# Side-chain requirements at a nanobody interface with a DUF4936 protein

The starting design is a 124-residue nanobody (VHH), modelled against a helical face and a neighbouring strand of a DUF4936 domain-containing protein from Pseudomonadota. Nothing here is measured in the laboratory: structures and outcomes alike are computational predictions.

Target sequence: MSSQLFIYYRIPKTEISVAIQCAQRLMHALREQGLGHGQLFQREEADKPYFTLMEVIYPNPGHSDSLGTFTTQVELLAANCFADLPSNPGRHIELFSEVNG

Starting design: EVQLVESGGGVVQPGGSLRLSCAASGFTFSNYIMYWYRQAAGIERELIAAIATDGTTLYVDSVKGRFTISRDNSENTMYLQMNSLRAEDTGLYYCARGPRENSVRPPNGIVDSWGQGTLVTVSS

Predicted complex (target, then binder):
């Protein structure tokens, strides 16, 4: 059974370009350090002053045995990667296990 | 009841040092990942250092080489040694409890308990 982190947060529309760059740095850092890989998704919220940005992160084998430690490593990398983002939004982190058919 | 009590904050000149302590009670301290966060005026708390149950330490780039996180499981205490302090280090410093080593973490975030914070002011 495989598990993924789903991490989402709200970004003011004026900061979305910087936020995407920060998240892309995180995706690169995950691969570079052998932790895993991820995908980025965005949703422009009609009638709202923000976008929702979502990271879906897949741990590499060997890192999925202690998801508390893995998540901590991801969040430490994120703190470095998002240093340029003025708003520094709270990151909502959820863990889901894949359901196979 | 989980309690995290920070101490050691104060006023210091640039280039100075402080040592923060976090006294923990109400849980099996050695089973939990522990964090230091800081909060400057007008911004959200930021994670700056973490220490895993096996003693592994992790830092954000802005504090690497200047700050050292450590833990003493026999005293249920975590520490943050801060050297070469700069004006931008000014803020409230929070002790925070992370997940258990071998458990599924709670929904939303990595912190389930916070201390009250201790103030560090770096000014000339």
């Amino acid at each position: 059974m495989s598990s993924q982190l789903f991490i989402y947060y709200r970004i003011p529309k004026t900061e979305i370009s910087v936020a995407i760059q920060c998240a892309q740095r995180l995706m690169h850092a995950l691969r570079e350090q052998g932790l895993g890989h991820g995908q980025l998704f965005q949703r422009e919220e009609a009638d709202k002053p923000y976008f929702t940005l979502m990271e879906v992160i897949y741990p590499n084998p060997g890192h999925s045995d202690s998801l508390g430690t893995f998540t901590t490593q991801v969040e430490l990398l994120a703190a470095n990667c998002f240093a340029d983002l003025p708003s520094n939004p709270g990151r909502h982190i959820e863990l889901f296990s894949e359901v196979n058919g | 009841e989980v309690q995290l009590v920070e101490s050691g904050g104060g006023v210091v000149q640039p280039g100075g040092s402080l040592r923060l302590s976090c006294a923990a009670s109400g849980f099996t301290f050695s089973n939990y990942i522990m964090y230091w966060y800081r909060q400057a005026a007008g911004i959200e708390r930021e994670l700056i250092a973490a220490i895993a149950t096996d003693g592994t330490t992790l830092y954000v780039d802005s504090v690497k080489g200047r700050f050292t996180i450590s833990r003493d499981n026999s005293e249920n205490t975590m520490y943050l040694q801060m050297n070469s302090l700069r004006a931008e280090d000014t803020g409230l410093y929070y002790c925070a409890r992370g997940p258990r080593e071998n458990s599924v973490r709670p929904p939303n975030g990595i912190v389930d308990s916070w201390g009250q914070g201790t103030l560090v002011t770096v000014s000339s």

Numbering is sequential along each chain and follows no antibody scheme. Target residues are always identified as such; all others belong to the binder.

In CDR1, Ile33 rests against target Gly68 and Thr69, while Tyr35 hydrogen-bonds to target Thr72. Leu58 of CDR2 covers target Thr72, Gln73 and Leu76. The framework also participates, with Leu47 against target Glu75 and Leu76, and Asp61 against target Asn80. In CDR3, Pro99 meets target Gly68, Glu101 hydrogen-bonds to target Thr69, and Ile110 lies on target Thr71 and Glu75. Arg105 reaches the strand, bonding to the backbone of target Ile93.

Each step is compared with the parent sequence, the best design up to that point. Only improvements are carried forward.

## 1. Positions 33, 58 and 109

Relative to the parent sequence, Ile33Ser + Leu58Arg + Gly109Trp is predicted to bind worse. The variant cannot be placed reliably on the target. It exchanges two hydrophobic helix contacts for polar or charged side chains, and adds a bulky ring to CDR3 near target Arg91 and Ile93. Any of these could be responsible.

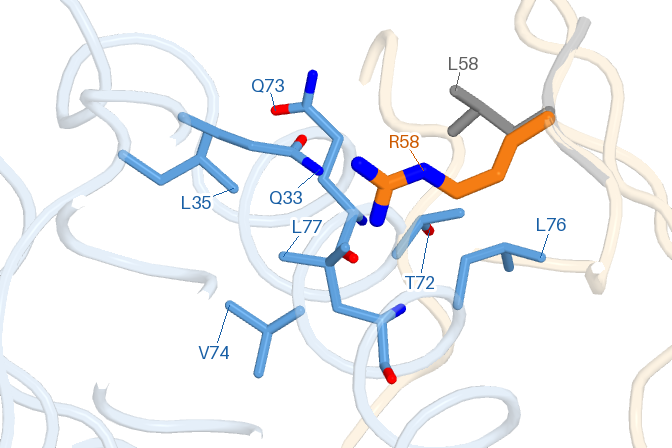
Leu58Arg, laid onto the parent's pose, with the old side chain gray, the new one orange and target residues, including Thr72, Gln73 and Leu76, blue. The close-ups each come from a single predicted structure, whose polar contacts are dashed; the description keeps to bonds found in a majority of the models.

## 2. Positions 102, 106 and 107

The variant Asn102Asp + Pro106Ser + Pro107Gly has higher predicted affinity and becomes the parent sequence. Where Pro107 only grazes target Ile93, Gly107 forms a backbone-to-backbone hydrogen bond with it. Asp102 and Ser106 make only light contacts. Elsewhere in CDR3, Glu101 gains a backbone bond to target Gly68, and Val104 settles against target Leu67.

Proline lacks an amide hydrogen and restricts the backbone, so removing two may let the loop pair with the target strand. The individual contributions are not separated.

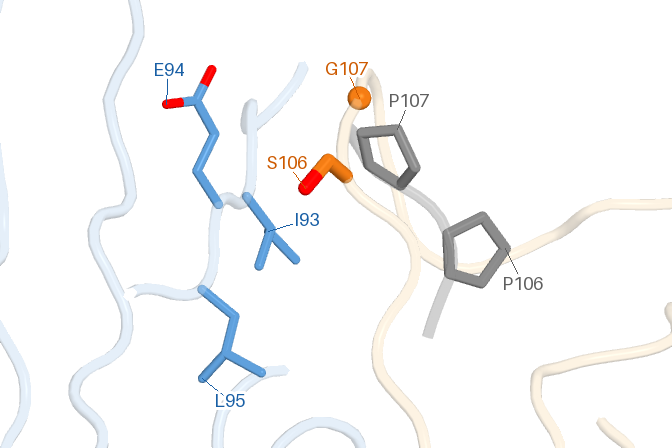
Pro107Gly and Pro106Ser beside target Ile93, Glu94 and Leu95.

## 3. Positions 106, 107 and 110

Introduced into the parent sequence, Ser106Thr + Gly107Lys + Ile110Phe produces a large predicted loss in binding. No dependable binding mode emerges. Lysine may disfavor the conformation that pairs Gly107 with target Ile93, and phenylalanine may fit poorly where Ile110 meets target Glu75. An effect of Thr106 cannot be excluded.

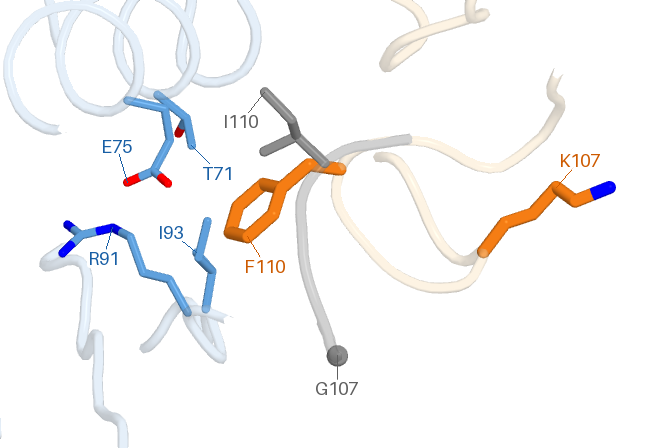
Ile110Phe and Gly107Lys, superimposed on the parent's pose, near target Thr71, Glu75, Arg91 and Ile93.

## 4. Positions 101, 106 and 107

Judged against the parent sequence, Glu101Asp + Ser106Pro + Gly107Pro confers diminished binding in the model. With both prolines restored, the backbone bond from position 107 to target Ile93 disappears. Asp101 bonds to target Ser66, in a loop, in place of the backbone bonds that Glu101 makes to target Gly68 and Thr69. Weaker anchoring of CDR3 at both sites is a plausible cause.

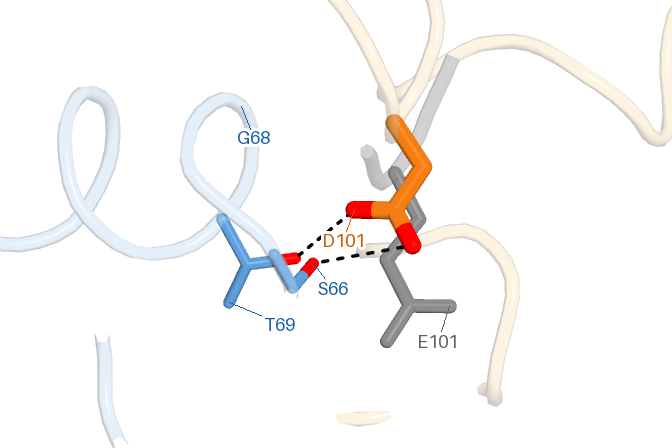
Glu101Asp with target Ser66, Gly68 and Thr69.

## 5. Positions 99 and 110

When Pro99Leu + Ile110Asn is applied, binding is expected to weaken greatly. The model finds no convincing arrangement for the complex. In the parent, the compact Pro99 ring sits against target Gly68, and Ile110 against target Glu75. A longer leucine and a polar asparagine may each disturb this packing between CDR3 and the helix.

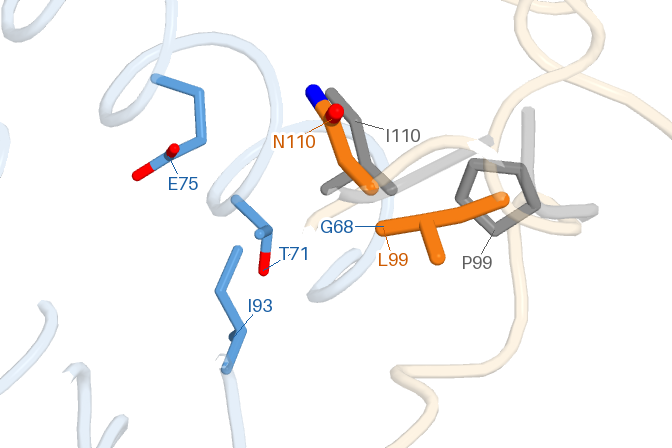
Ile110Asn and Pro99Leu with target Gly68, Thr71, Glu75 and Ile93.

## 6. Positions 59, 106 and 110

Modelling suggests that, with Tyr59Arg + Ser106Thr + Ile110Val, the binder loses much of its affinity. Its placement becomes uncertain. Valine shortens the side chain facing target Glu75, arginine puts a charge in CDR2 near target Leu76 and Asn80, and threonine adds a branch beside the strand. Tyr59 and Ser106 make only marginal contacts in the parent, so the contacts do not readily explain so large a loss.

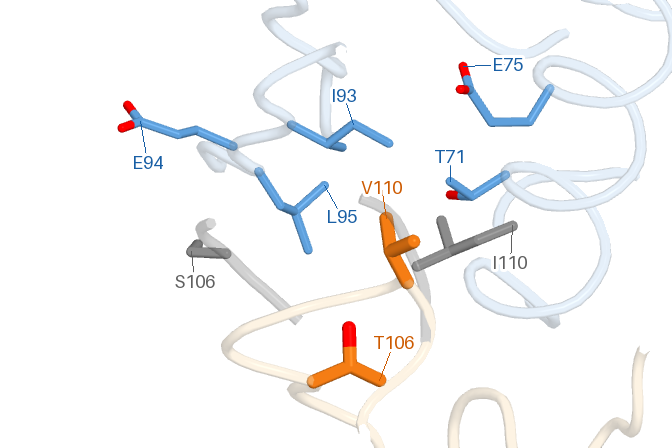
Ile110Val and Ser106Thr, overlaid on the parent's pose, with target Thr71, Glu75 and Ile93 to Leu95.

## 7. Positions 35, 52 and 101

Relative to the parent sequence, Tyr35Asn + Ala52Gly + Glu101Ile is predicted to bind far worse. No reliable complex is obtained. Branched isoleucine could distort the backbone that bonds to target Gly68 and Thr69, while glycine could loosen CDR2, although Ala52 has no stable target contact. The Tyr35 ring over target Thr72 is also removed, leaving the cause unresolved.

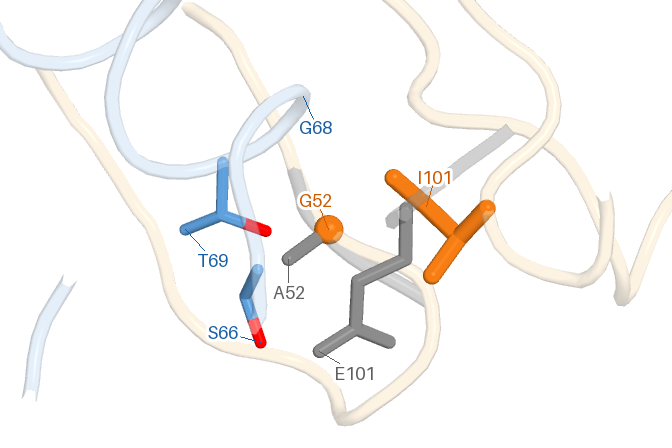
Glu101Ile and Ala52Gly, laid onto the parent's pose, near target Ser66, Gly68 and Thr69.

## 8. Positions 35, 104 and 105

The variant Tyr35Lys + Val104Leu + Arg105Glu has much lower computed affinity than the parent sequence. Its orientation is too uncertain to assign contacts. Lysine brings a charge toward target Thr72, leucine enlarges a side chain fitted against target Leu67 and Leu95, and glutamate reverses a charge near target Ile93. Crowding or poorly accommodated charge could account for the result.

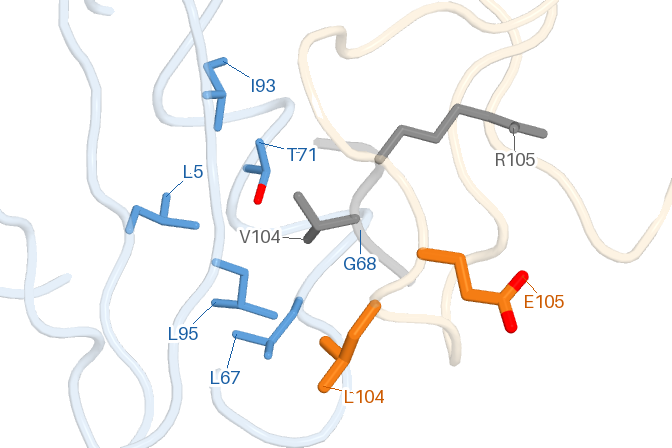
Val104Leu and Arg105Glu among target Leu5, Leu67, Thr71, Ile93 and Leu95.

## 9. Positions 57 and 101

Introduced into the parent sequence, Thr57Ala + Glu101Pro produces a large predicted gain in binding, and both substitutions are carried forward. The backbone bonding of position 101 now includes target Leu67 as well as Gly68 and Thr69. Ile33 shifts from target Gly68 to target Thr72, and Asp61 loses a hydrogen bond to target Asn80.

Proline may hold CDR3 in a shape suited to the start of the helix, where backbone amides typically need partners. Position 57, in CDR2, has no persistent target contact before or after, but an indirect contribution remains possible.

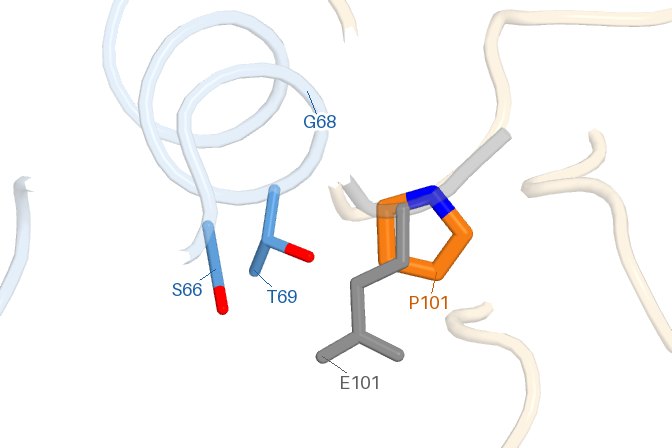
Glu101Pro beside target Ser66, Gly68 and Thr69.

## 10. Positions 59 and 99

Judged against the parent sequence, Tyr59His + Pro99Ala confers greatly diminished predicted binding. The binder no longer adopts a well-defined position. Alanine removes the ring that covers target Gly68 and frees the CDR3 backbone, which would agree with step 5. However, Tyr59, which only brushes target Leu76 and Asn80, also changes in the unfavorable step 6, so either substitution may matter.

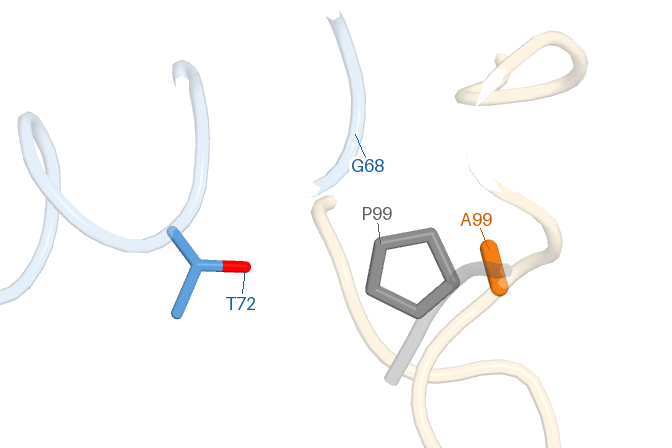
Pro99Ala with target Gly68 and Thr72.

## 11. Position 50

When Ala50Ile is applied, binding is expected to weaken sharply. This CDR2 alanine lies just within reach of target Thr72 and Leu76, and isoleucine presses against both. Meanwhile, Leu47 loses its contact with target Glu75, and Val104 with target Leu5. The larger side chain probably acts as a wedge, gaining local contact at the expense of the overall fit.

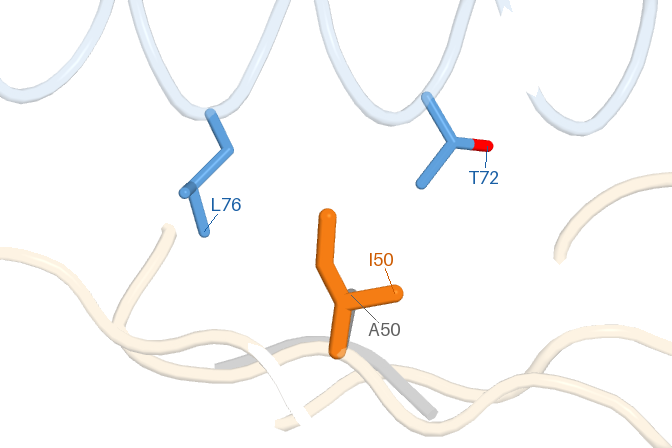
Ala50Ile facing target Thr72 and Leu76.

## 12. Position 35

Modelling suggests that, with Tyr35Gln, the binder retains about the same affinity, and the parent sequence keeps tyrosine. Glutamine gives up both the hydrogen bond and the packing at target Thr72. In CDR3, Val104 leaves target Leu5 and Leu67, both Val104 and Ile110 engage target Thr71, and Ser106 meets target Glu94. Either these adjustments compensate or the tyrosine contributes less than its contacts imply. Losing those contacts is therefore unlikely, by itself, to explain steps 7 and 8.

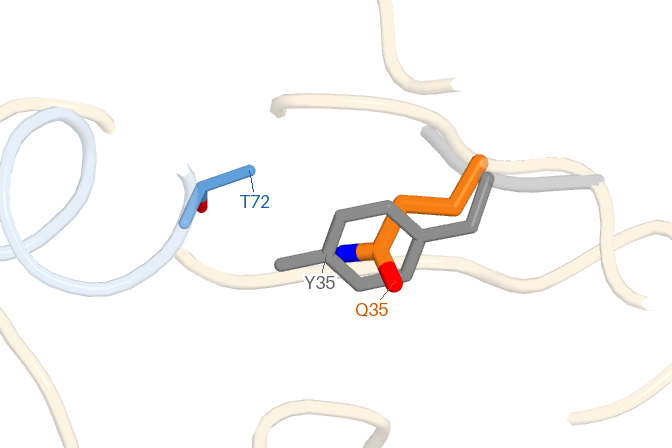
Tyr35Gln opposite target Thr72.

## 13. Position 101

Relative to the parent sequence, Pro101Trp is predicted to bind worse. Tryptophan keeps the backbone bonds to target Gly68 and Thr69 and leans on target Ser66, but lacks the bond to target Leu67. Ile33 regains target Gly68, while framework Val60 loses contact with target Asn80. The bulky ring may alter how the binder sits along the helix.

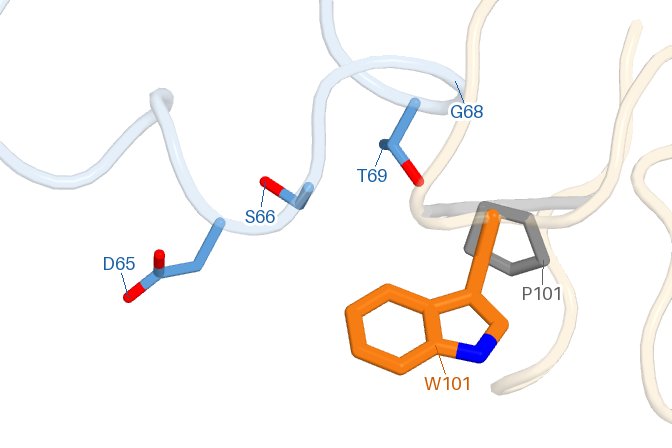
Pro101Trp with target Asp65, Ser66, Gly68 and Thr69.

## 14. Positions 33 and 58

The variant Ile33Asn + Leu58Phe has far lower predicted affinity than the parent sequence. Asn33 trades packing against target Thr69 and Thr72 for a hydrogen bond to the former. Phe58 preserves contact with target Gln73 and Leu76 and also reaches target Thr69. The new bond may not repay the lost nonpolar packing, or the aromatic ring may crowd the helix; this pair cannot distinguish the two.

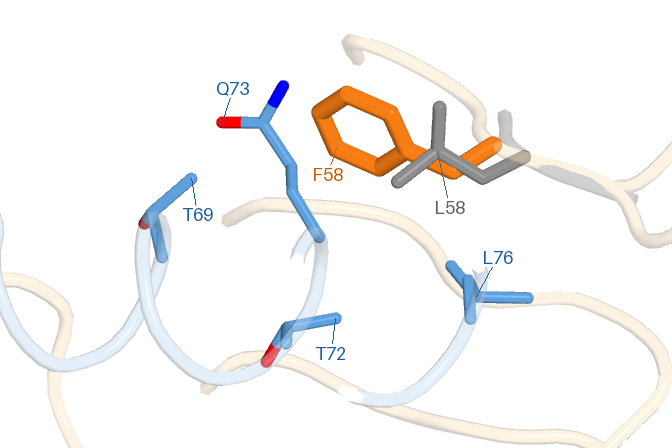
Leu58Phe against target Thr69, Thr72, Gln73 and Leu76.

## 15. Position 52

Introduced into the parent sequence, Ala52Leu produces a predicted gain in binding and is carried forward. Alanine makes no lasting target contact, whereas leucine extends from CDR2 to target Thr69. Val104 also moves from target Leu5 and Leu67 to target Thr71. Leucine probably fills vacant space beside the threonine, whose methyl group offers a nonpolar surface. Position 52 thus appears to have room that position 50 lacks.

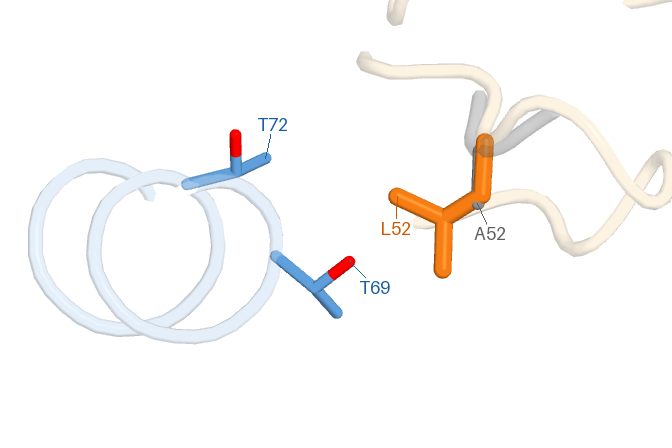
Ala52Leu near target Thr69 and Thr72.

## 16. Position 101

Judged against the parent sequence, Pro101Leu confers diminished binding in the model. The backbone bonds to target Gly68 and Thr69 give way to glancing contacts along target Ser66 to Thr69. Val104 loses target Thr71, although Ile33 gains target Gly68. Together with step 13, this suggests that backbone geometry matters more here than hydrophobic bulk.

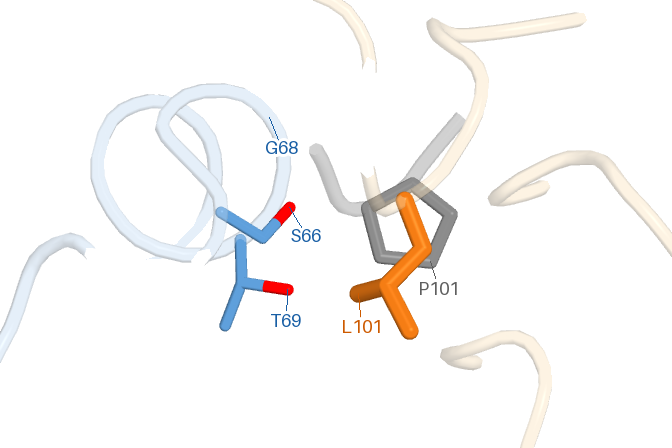
Pro101Leu beside target Ser66, Gly68 and Thr69.

## 17. Positions 101 and 102

When Pro101Glu + Asp102Asn is applied, binding is expected to remain about the same, and the parent sequence is retained. Glu101 preserves the backbone bonds to target Gly68 and Thr69, and Asn102, like aspartate, only skims target Asp65 to Gly68. Ile33 gains target Gly68, and Val104 exchanges target Thr71 for target Leu67. Proline appears replaceable in this background, which cautions against crediting it with the whole gain in step 9.

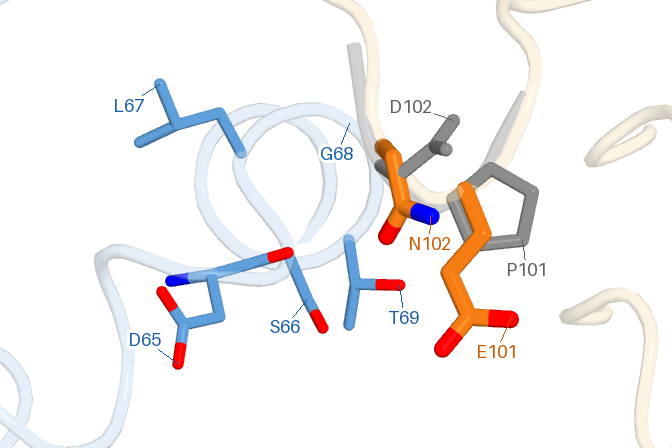
Pro101Glu and Asp102Asn alongside target Asp65 to Thr69.

## The highest-ranked design

The best design is that of step 15, predicted to bind far better than the start and modelled with a confident interface. It carries Ala52Leu + Thr57Ala + Glu101Pro + Asn102Asp + Pro106Ser + Pro107Gly.

Final sequence: EVQLVESGGGVVQPGGSLRLSCAASGFTFSNYIMYWYRQAAGIERELIAAILTDGTALYVDSVKGRFTISRDNSENTMYLQMNSLRAEDTGLYYCARGPRPDSVRSGNGIVDSWGQGTLVTVSS

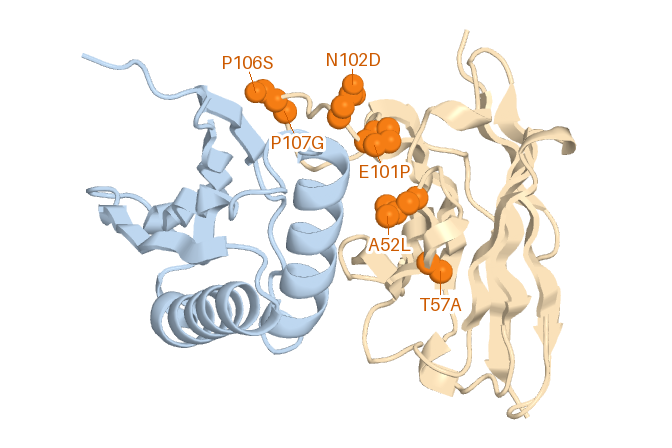
The final complex, with the target pale blue, the binder pale orange and side chains that differ from the start as orange spheres.

## What the target favors in a binder

Along the helix, the predictions favor closely fitted aliphatic side chains: Ile33 on target Thr72, Leu52 on target Thr69, Leu47 and Leu58 on target Leu76, Pro99 on target Gly68, and Ile110 on target Glu75. Of these, only Leu52 is tested in isolation. Val60 and Asp61 extend the interface to target Asn80, and position 35 accepts tyrosine or glutamine.

In CDR3, they favor residues that permit backbone hydrogen bonding. Proline at 101, or glutamate alongside Asn102, engages target Gly68 and Thr69, supported by Ser103. Val104 supplies compact packing against target Thr71 and Leu95, while the small Ser106, Gly107 and Gly109 bond along target Arg91 to Leu95.

The predictions disfavor isoleucine in place of the small Ala50, and leucine or tryptophan at 101. With less certainty, because the substitutions occur in combination, they also argue against polar residues at 33, prolines at 106 and 107, and replacement of Leu58, Tyr59, Pro99 or Ile110. Added bulk appears useful only where it fills free space without disturbing the fit along the helix and strand.